# Tuning a minibinder against a DUF192 protein

The target is a DUF192 domain-containing protein from Notoacmeibacter, possibly just one domain of it. Its site combines a short, partly hydrophobic helix with loops rich in arginines and aromatic residues.

Target sequence: MPAPGEPMILSTDPVPLTVEGRDDIAIMVEIATTPVETAAGLMFRKQMDNDHGMLFAFDRESRRSFWMRNTVMPLDIIFVRADGKVDSIRRGKPLDETPLRSDGKVRYVLELKAGQADAFGIEDGVVLRHPVIGG

Starting minibinder, 65 residues: KYSKDVVRDKAKSHMSQVEGLFEAREQLKIIKKHLKEGKYSGLTKEGYEEFAKVFEELLEEKERQ

Backbone model:
């Protein structure tokens, strides 16, 4: 069997991602922007803090599919429109290759440990803020 | 360092993250631009070349459908 790949570790952005209307929430994010970074995502990552996530930023709005291939942590996958409004949220099961699709067109995806979307009050229609969003 | 299988999986993942031929073609342009610029996003040059090759093959397959 080939050895597992190494996780991609990006610098944590100095500005936290926030939830509009919730000044008690600060989510520290790694930001994936290039084709390789967005492809790698949280693959092979074994642990992550509850207030940490990965923010994927794309060049344009589009319907998008994510999957859990090579991804061992259960995740909340939060699809976000260009204006920062949450489009839809999916639960990613470890290693499940079933595509997880946005409802509509999105420009960002936020991945958190499973359960953290609920803990932060993130649901459809909630607005997320970060300098990268709308930027 | 990534194995060849892992790099191929990453190319498939990126293709799944885009919808339609227009965005896939735009992503290939970016991938090729970064290759020319030596921006490998943490892959070796050889790994990045494999990523680009597989992504282009997947795009060609998608165009035939």
């Amino acid at each position: 069997m080939p050895a597992p790949g190494e996780p991609m570790i990006l610098s944590t952005d100095p500005v936290p991602l926030t939830v509009e209307g919730r000044d008690d929430i600060a989510i520290m994010v790694e930001i994936a922007t290039t084709p390789v970074e967005t492809a790698a995502g949280l693959m092979f990552r074994k642990q992550m803090d509850n207030d940490h996530g990965m923010l994927f930023a794309f060049d344009r709005e589009s319907r998008r599919s994510f999957w859990m291939r090579n991804t061992v942590m259960p995740l909340d996958i939060i699809f976000v429109r260009a204006d920062g409004k949450v489009d839809s949220i999916r639960r990613g099961k470890p290693l499940d290759e079933t595509p997880l699709r946005s409802d509509g067109k999105v420009r960002y995806v936020l991945e958190l440990k499973a359960g953290q979307a609920d803990a932060f009050g993130i649901e459809d229609g909630v607005v997320l803020r970060h300098p990268v969003i709308g930027g | 360092k990534y194995s060849k299988d892992v790099v191929r999986d990453k190319a498939k993942s990126h293709m799944s993250q885009v919808e339609g031929l227009f965005e896939a073609r735009e992503q290939l342009k970016i991938i090729k631009k970064h290759l020319k610029e030596g921006k490998y996003s943490g892959l070796t040059k050889e790994g990045y070349e494999e990523f680009a090759k597989v992504f282009e093959e997947l795009l060609e397959e998608k165009e035939r459908q």

All structures are predicted, and each effect comes from comparing those modelled interfaces rather than from measurement. Each variant is built on the baseline, meaning the best design so far.

## The target helix and its neighbouring loops

The first variant swaps Q to V at position 17 and Y to E at position 48. Predicted verdict: a greatly impaired binder. Binder Q17 hydrogen-bonds to target T38 and reaches target F58 and F66, while binder Y48 covers target V36. The variant has no reliable placement, but lost reach and a charge against valine are plausible causes.

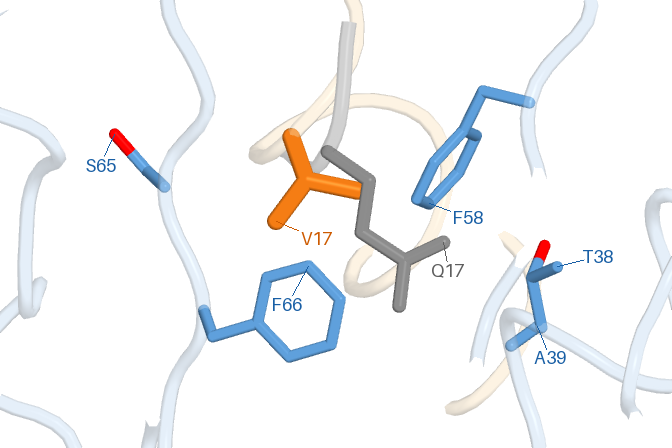
Q to V at position 17, overlaid on the baseline pose near target T38, F58 and F66, with the old side chain gray, the new orange and target residues blue. Each close-up shows one of several predicted models, with close polar atoms joined by dashes; the text goes by what most predictions agree on, which may be fewer bonds.

With F to Y at position 22 and E to H at position 23, predicted binding is sharply reduced. Both original residues lean on target R60, and binder E23 also hydrogen-bonds to target S62 and pairs with target R64. The new contacts are uncertain, though removing an acid here probably hurts.

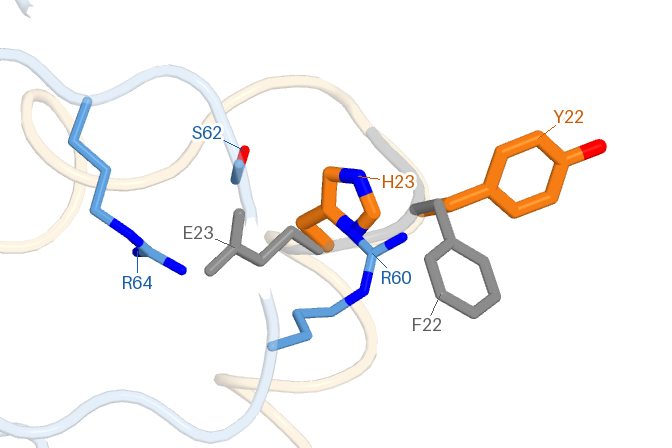
F to Y at position 22 and E to H at position 23, overlaid on the baseline pose by target R60, S62 and R64.

Predicted affinity class for Q to N at position 17 plus S to D at position 41: compromised. Binder S41 hydrogen-bonds to target T34 beside target V36. No dependable pose emerges; aspartate may suit that spot poorly, or asparagine may be too short to replace binder Q17.

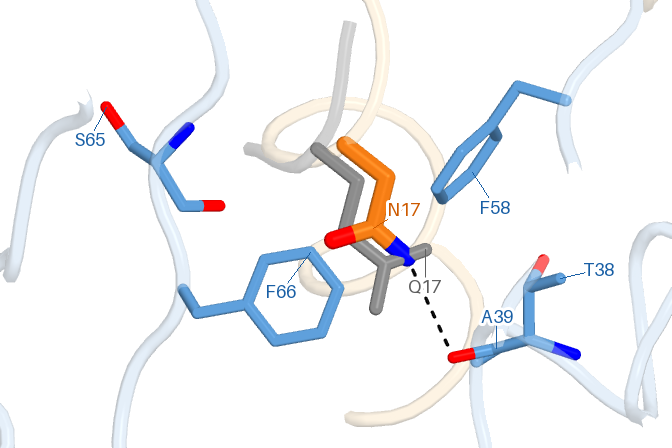
Q to N at position 17, near target T38, F58 and F66.

Combining S to T at position 13, S to I at position 41 and F to Y at position 51 is a large step backward in modelled binding. Binder S13 sits between target A39 and W67, and binder F51 covers target P35, V36 and A39. Without a trustworthy pose, crowding, a buried hydroxyl and losing the bond to target T34 all remain candidates.

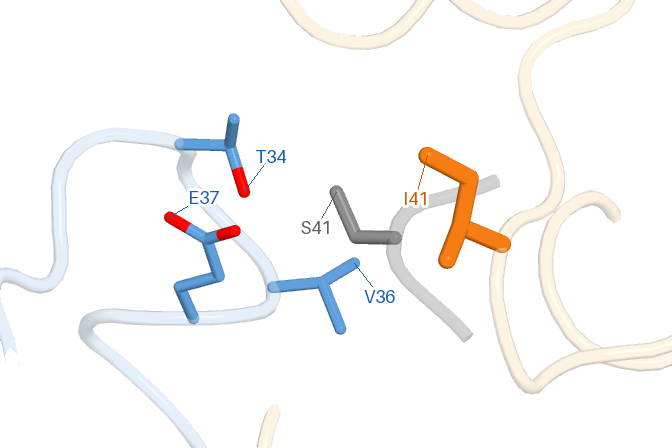
S to I at position 41, overlaid on the baseline pose by target T34, V36 and E37.

If Y to T at position 2 and I to M at position 30 go ahead, the baseline is expected to remain the better binder. Binder Y2 has no consistent partner, whereas binder I30 rests on target P35. Flexible methionine may fit that ring less well, but its placement is unresolved.

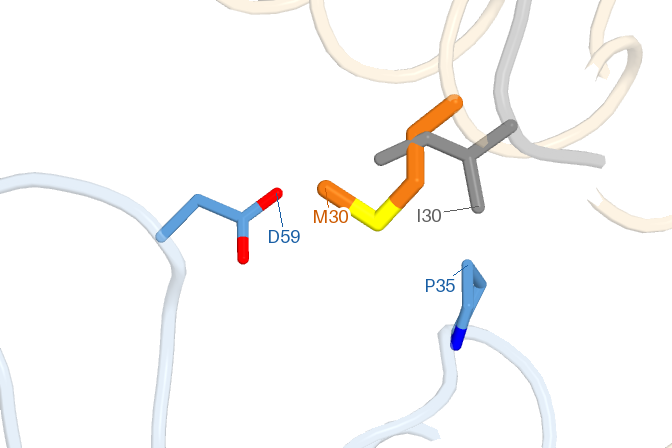
I to M at position 30, near target P35 and D59.

For V to L at position 6 with E to K at position 23, the computed verdict is a much weaker binder. Binder V6 touches target F44, and lysine reverses the charge that pairs with target R64. Repulsion seems likely, although the model cannot settle on a pose.

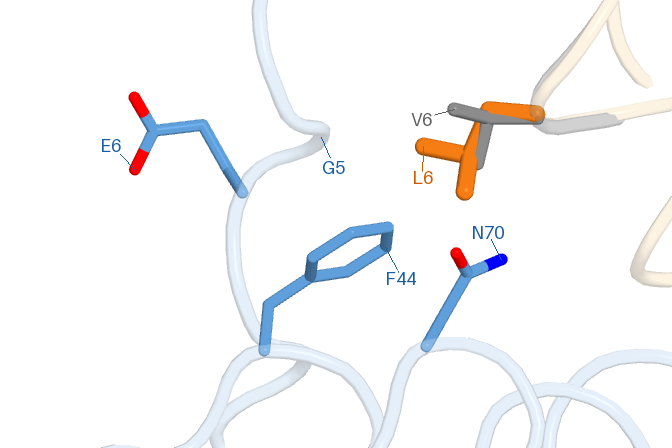
V to L at position 6, overlaid on the baseline pose near target F44 and N70.

With Y to H at position 2 and F to V at position 51, predicted binding falls steeply. The new arrangement is unclear, but valine presumably cannot cover the nonpolar face of the target helix as phenylalanine does. None of the swaps so far is kept.

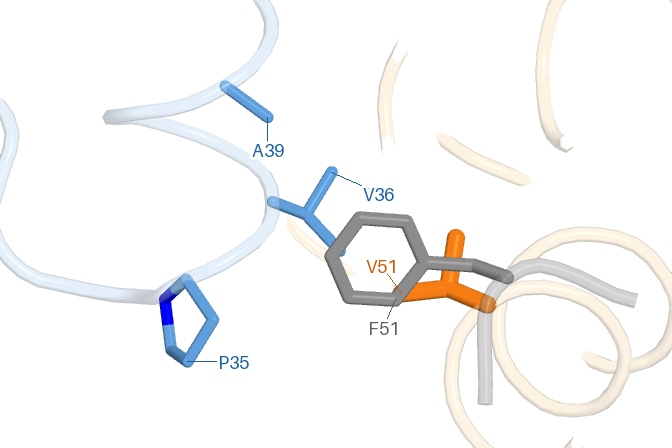
F to V at position 51, facing target P35, V36 and A39.

## Along the binder's first helix

Expected affinity for D to E at position 5 plus G to D at position 20: greatly improved. Binder D5 only grazes target P2, whereas the longer E5 forms a salt bridge with target R69. Binder G20 has no regular contact and D20 merely brushes target S62, but binder S16 and V18 now settle against target S65 and F58. Either swap could be responsible, and both enter the baseline.

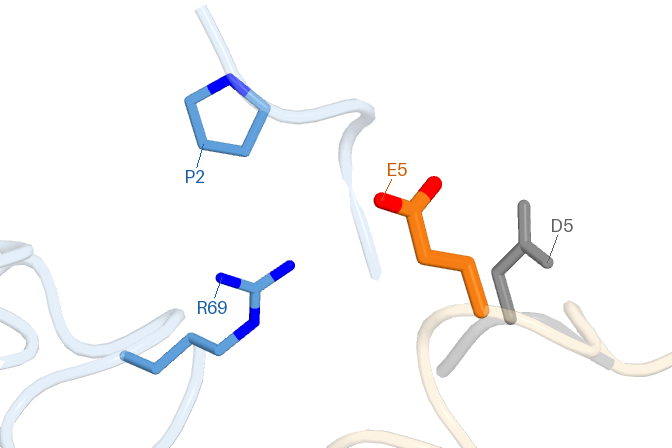
D to E at position 5, with target P2 and R69.

In predicted binding, K to E at position 12, E to D at position 19 and F to M at position 51 together are a major setback. Binder K12 lies against target W67, while binder E19 hardly engages. No convincing pose results, and losing the ring of binder F51 is again a suspect.

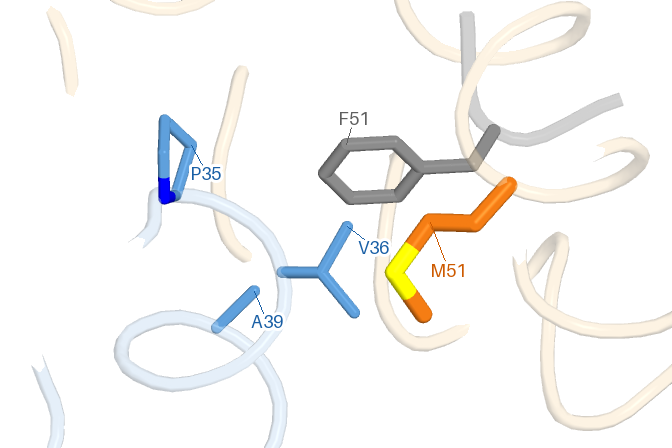
F to M at position 51, facing target P35, V36 and A39.

If K to Y at position 10, H to F at position 14 and Q to R at position 27 go ahead, the baseline is predicted to be outperformed. Binder Y10 keeps lysine's contacts with target A39, A40 and M43 and adds target V36. Binder F14 trades a hydrogen bond to target T38 for contact with target A39. Better nonpolar coverage may outweigh placing binder R27, formerly a scarcely engaged glutamine, near target R64. All three are carried forward.

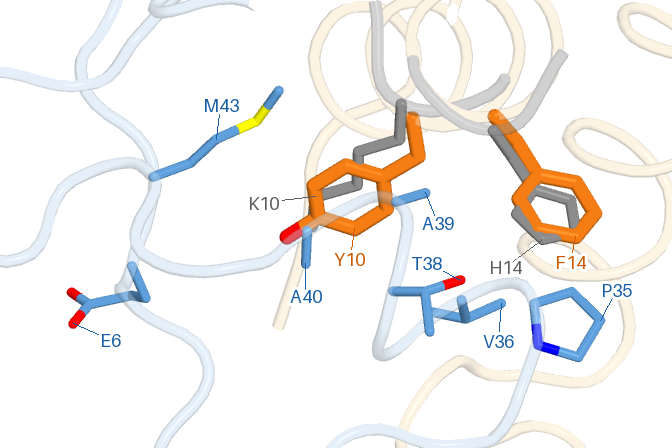
K to Y at position 10 and H to F at position 14, near target P35, V36, A39 and M43.

Next is S to E at position 13. Modelled verdict: a severely impaired binder. Glutamate still bonds to target W67 and reaches target M43, but loses serine's hydrogen bond to the backbone of target A39. This snug spot apparently tolerates a long, charged side chain poorly.

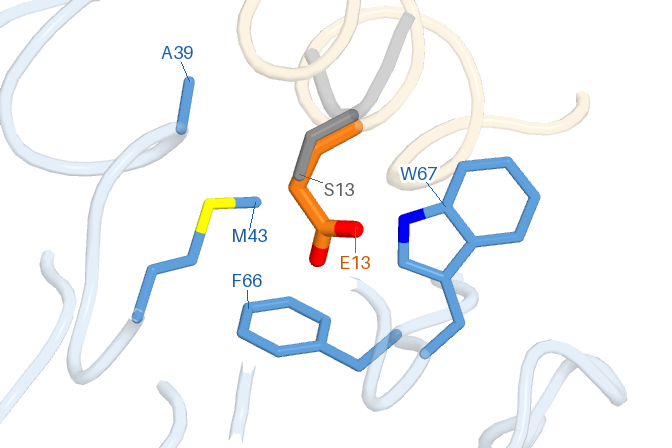
S to E at position 13, among target A39, M43 and W67.

With S to L at position 16, binding is predicted to be enhanced. Serine only skims target S65 and W67; leucine nestles against both, plus target F66 and P99. Burying that largely hydrophobic patch probably explains the gain, and binder L16 joins the baseline.

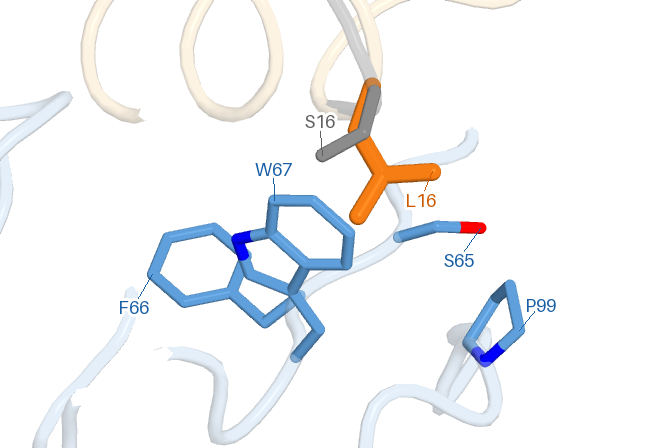
S to L at position 16, beside target S65, F66, W67 and P99.

Computed affinity for S to I at position 3 with F to W at position 14: badly compromised. Binder I3 firms up a glancing contact with target P4, and binder W14 touches target A39 as well as P35. Those gains do not explain the drop. The bulky indole may shift the binder, since contacts with target F58, S62 and F66 are lost elsewhere.

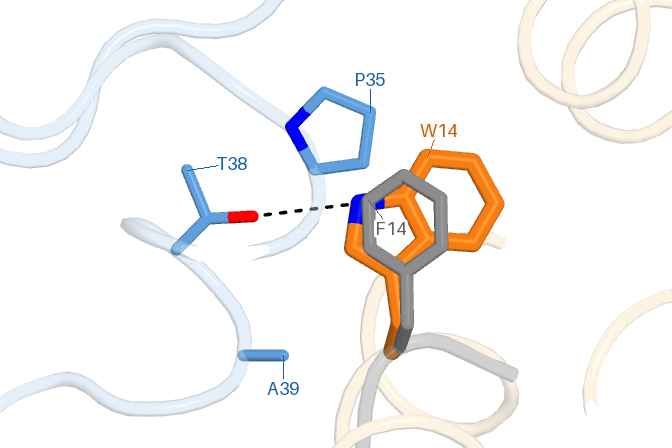
F to W at position 14, near target P35, T38 and A39.

In modelled binding, Y to F at position 10 with F to H at position 14 improves on the baseline. Binder F10 releases target V36 but holds target A39, A40 and M43. Binder H14 restores the hydrogen bond to target T38, and binder E5 regains a lapsed salt bridge with target R69. The polar bonds may account for the gain, though neither swap is isolated. Both are kept.

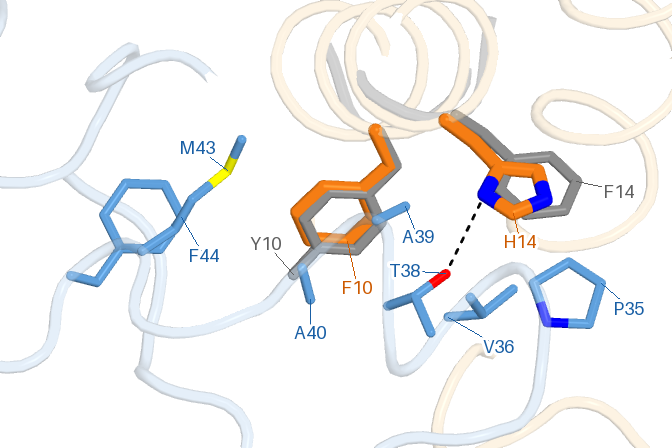
Y to F at position 10 and F to H at position 14, near target P35, T38, A39 and M43.

## Facing the arginine-rich loop

If F to E at position 22 and I to V at position 31 go ahead, predicted binding roughly matches the baseline, which stays. The new residues still touch target R60 and P35, respectively, and binder D20 and E26 gain salt bridges to target R60. A ring at position 22 therefore looks dispensable.

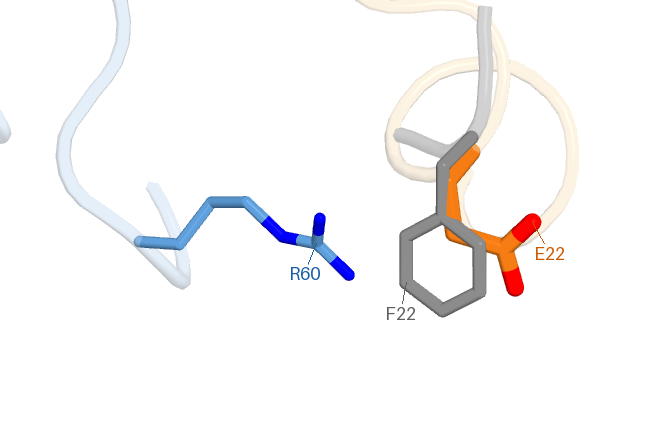
F to E at position 22, beside target R60.

For L to V at position 16 with E to R at position 19, the predicted verdict is an equivalent binder, so neither is kept. Valine loses target P99. Arginine spreads over target R63, R64 and S65, but replaces a salt bridge to target R101 with a like-charge encounter. Gains and losses may cancel.

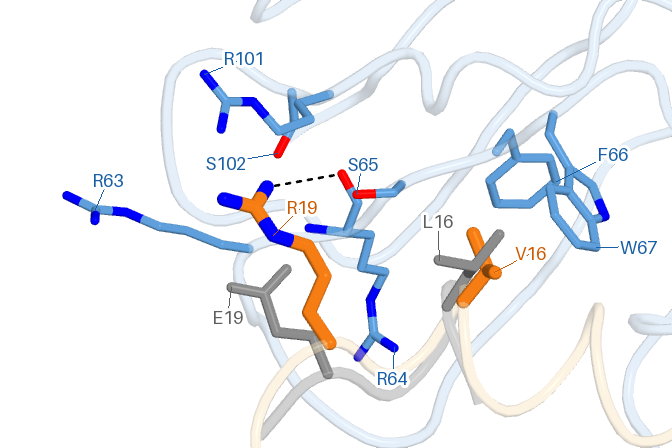
L to V at position 16 and E to R at position 19, near target R64, S65, W67 and R101.

With Q to M at position 17 and R to K at position 27, expected binding is about maintained, and the baseline stands. Methionine drops the hydrogen bonds to target T38 yet still lies against target T38, F58 and F66, suggesting that reach matters more than polarity. Lysine gives up target T33 and P35 but preserves the salt bridge that binder R27 now makes with target D59.

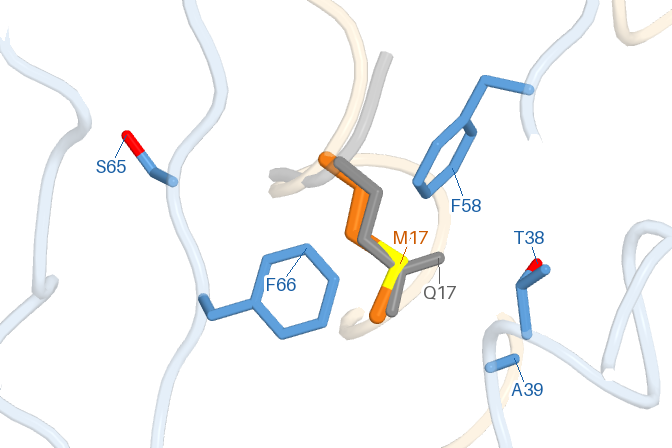
Q to M at position 17, among target T38, F58 and F66.

## The interface as a whole

The best design differs from the start by E5, F10, L16, D20 and R27, and is predicted to bind far better, with a confidently modelled interface.

Its sequence: KYSKEVVRDFAKSHMLQVEDLFEARERLKIIKKHLKEGKYSGLTKEGYEEFAKVFEELLEEKERQ

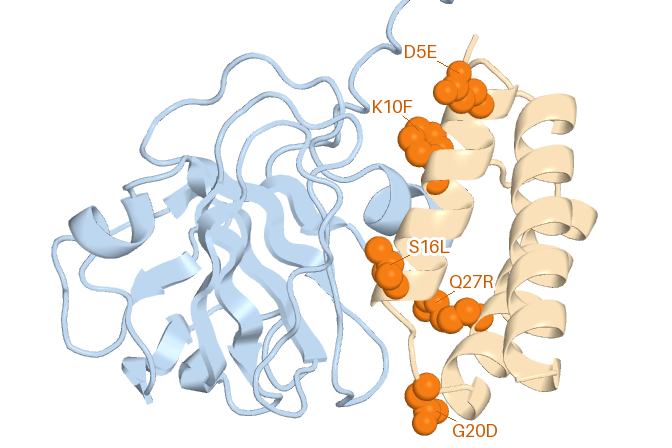
The whole complex, with the target pale blue, the binder pale orange and side chains that differ from the start as orange spheres.

The predictions favor nonpolar cover for the target helix, with aromatic rings at binder positions 10 and 51 and histidine at 14 bonding to target T38. Beside target W67, they favor a small serine at binder position 13 and leucine at 16, the only preferences tested by single swaps. Binder position 17 seems to need a long side chain, either glutamine or methionine.

Around that core, the models favor acids at binder positions 5, 20 and 23 near the target's arginines, and a base at 27 facing target D59. Binder positions 19, 22 and 31 look more forgiving. The predictions argue against glutamate at 13 and, less certainly, against tryptophan at 14, shortening 17, removing the acid at 23 or replacing phenylalanine at 51.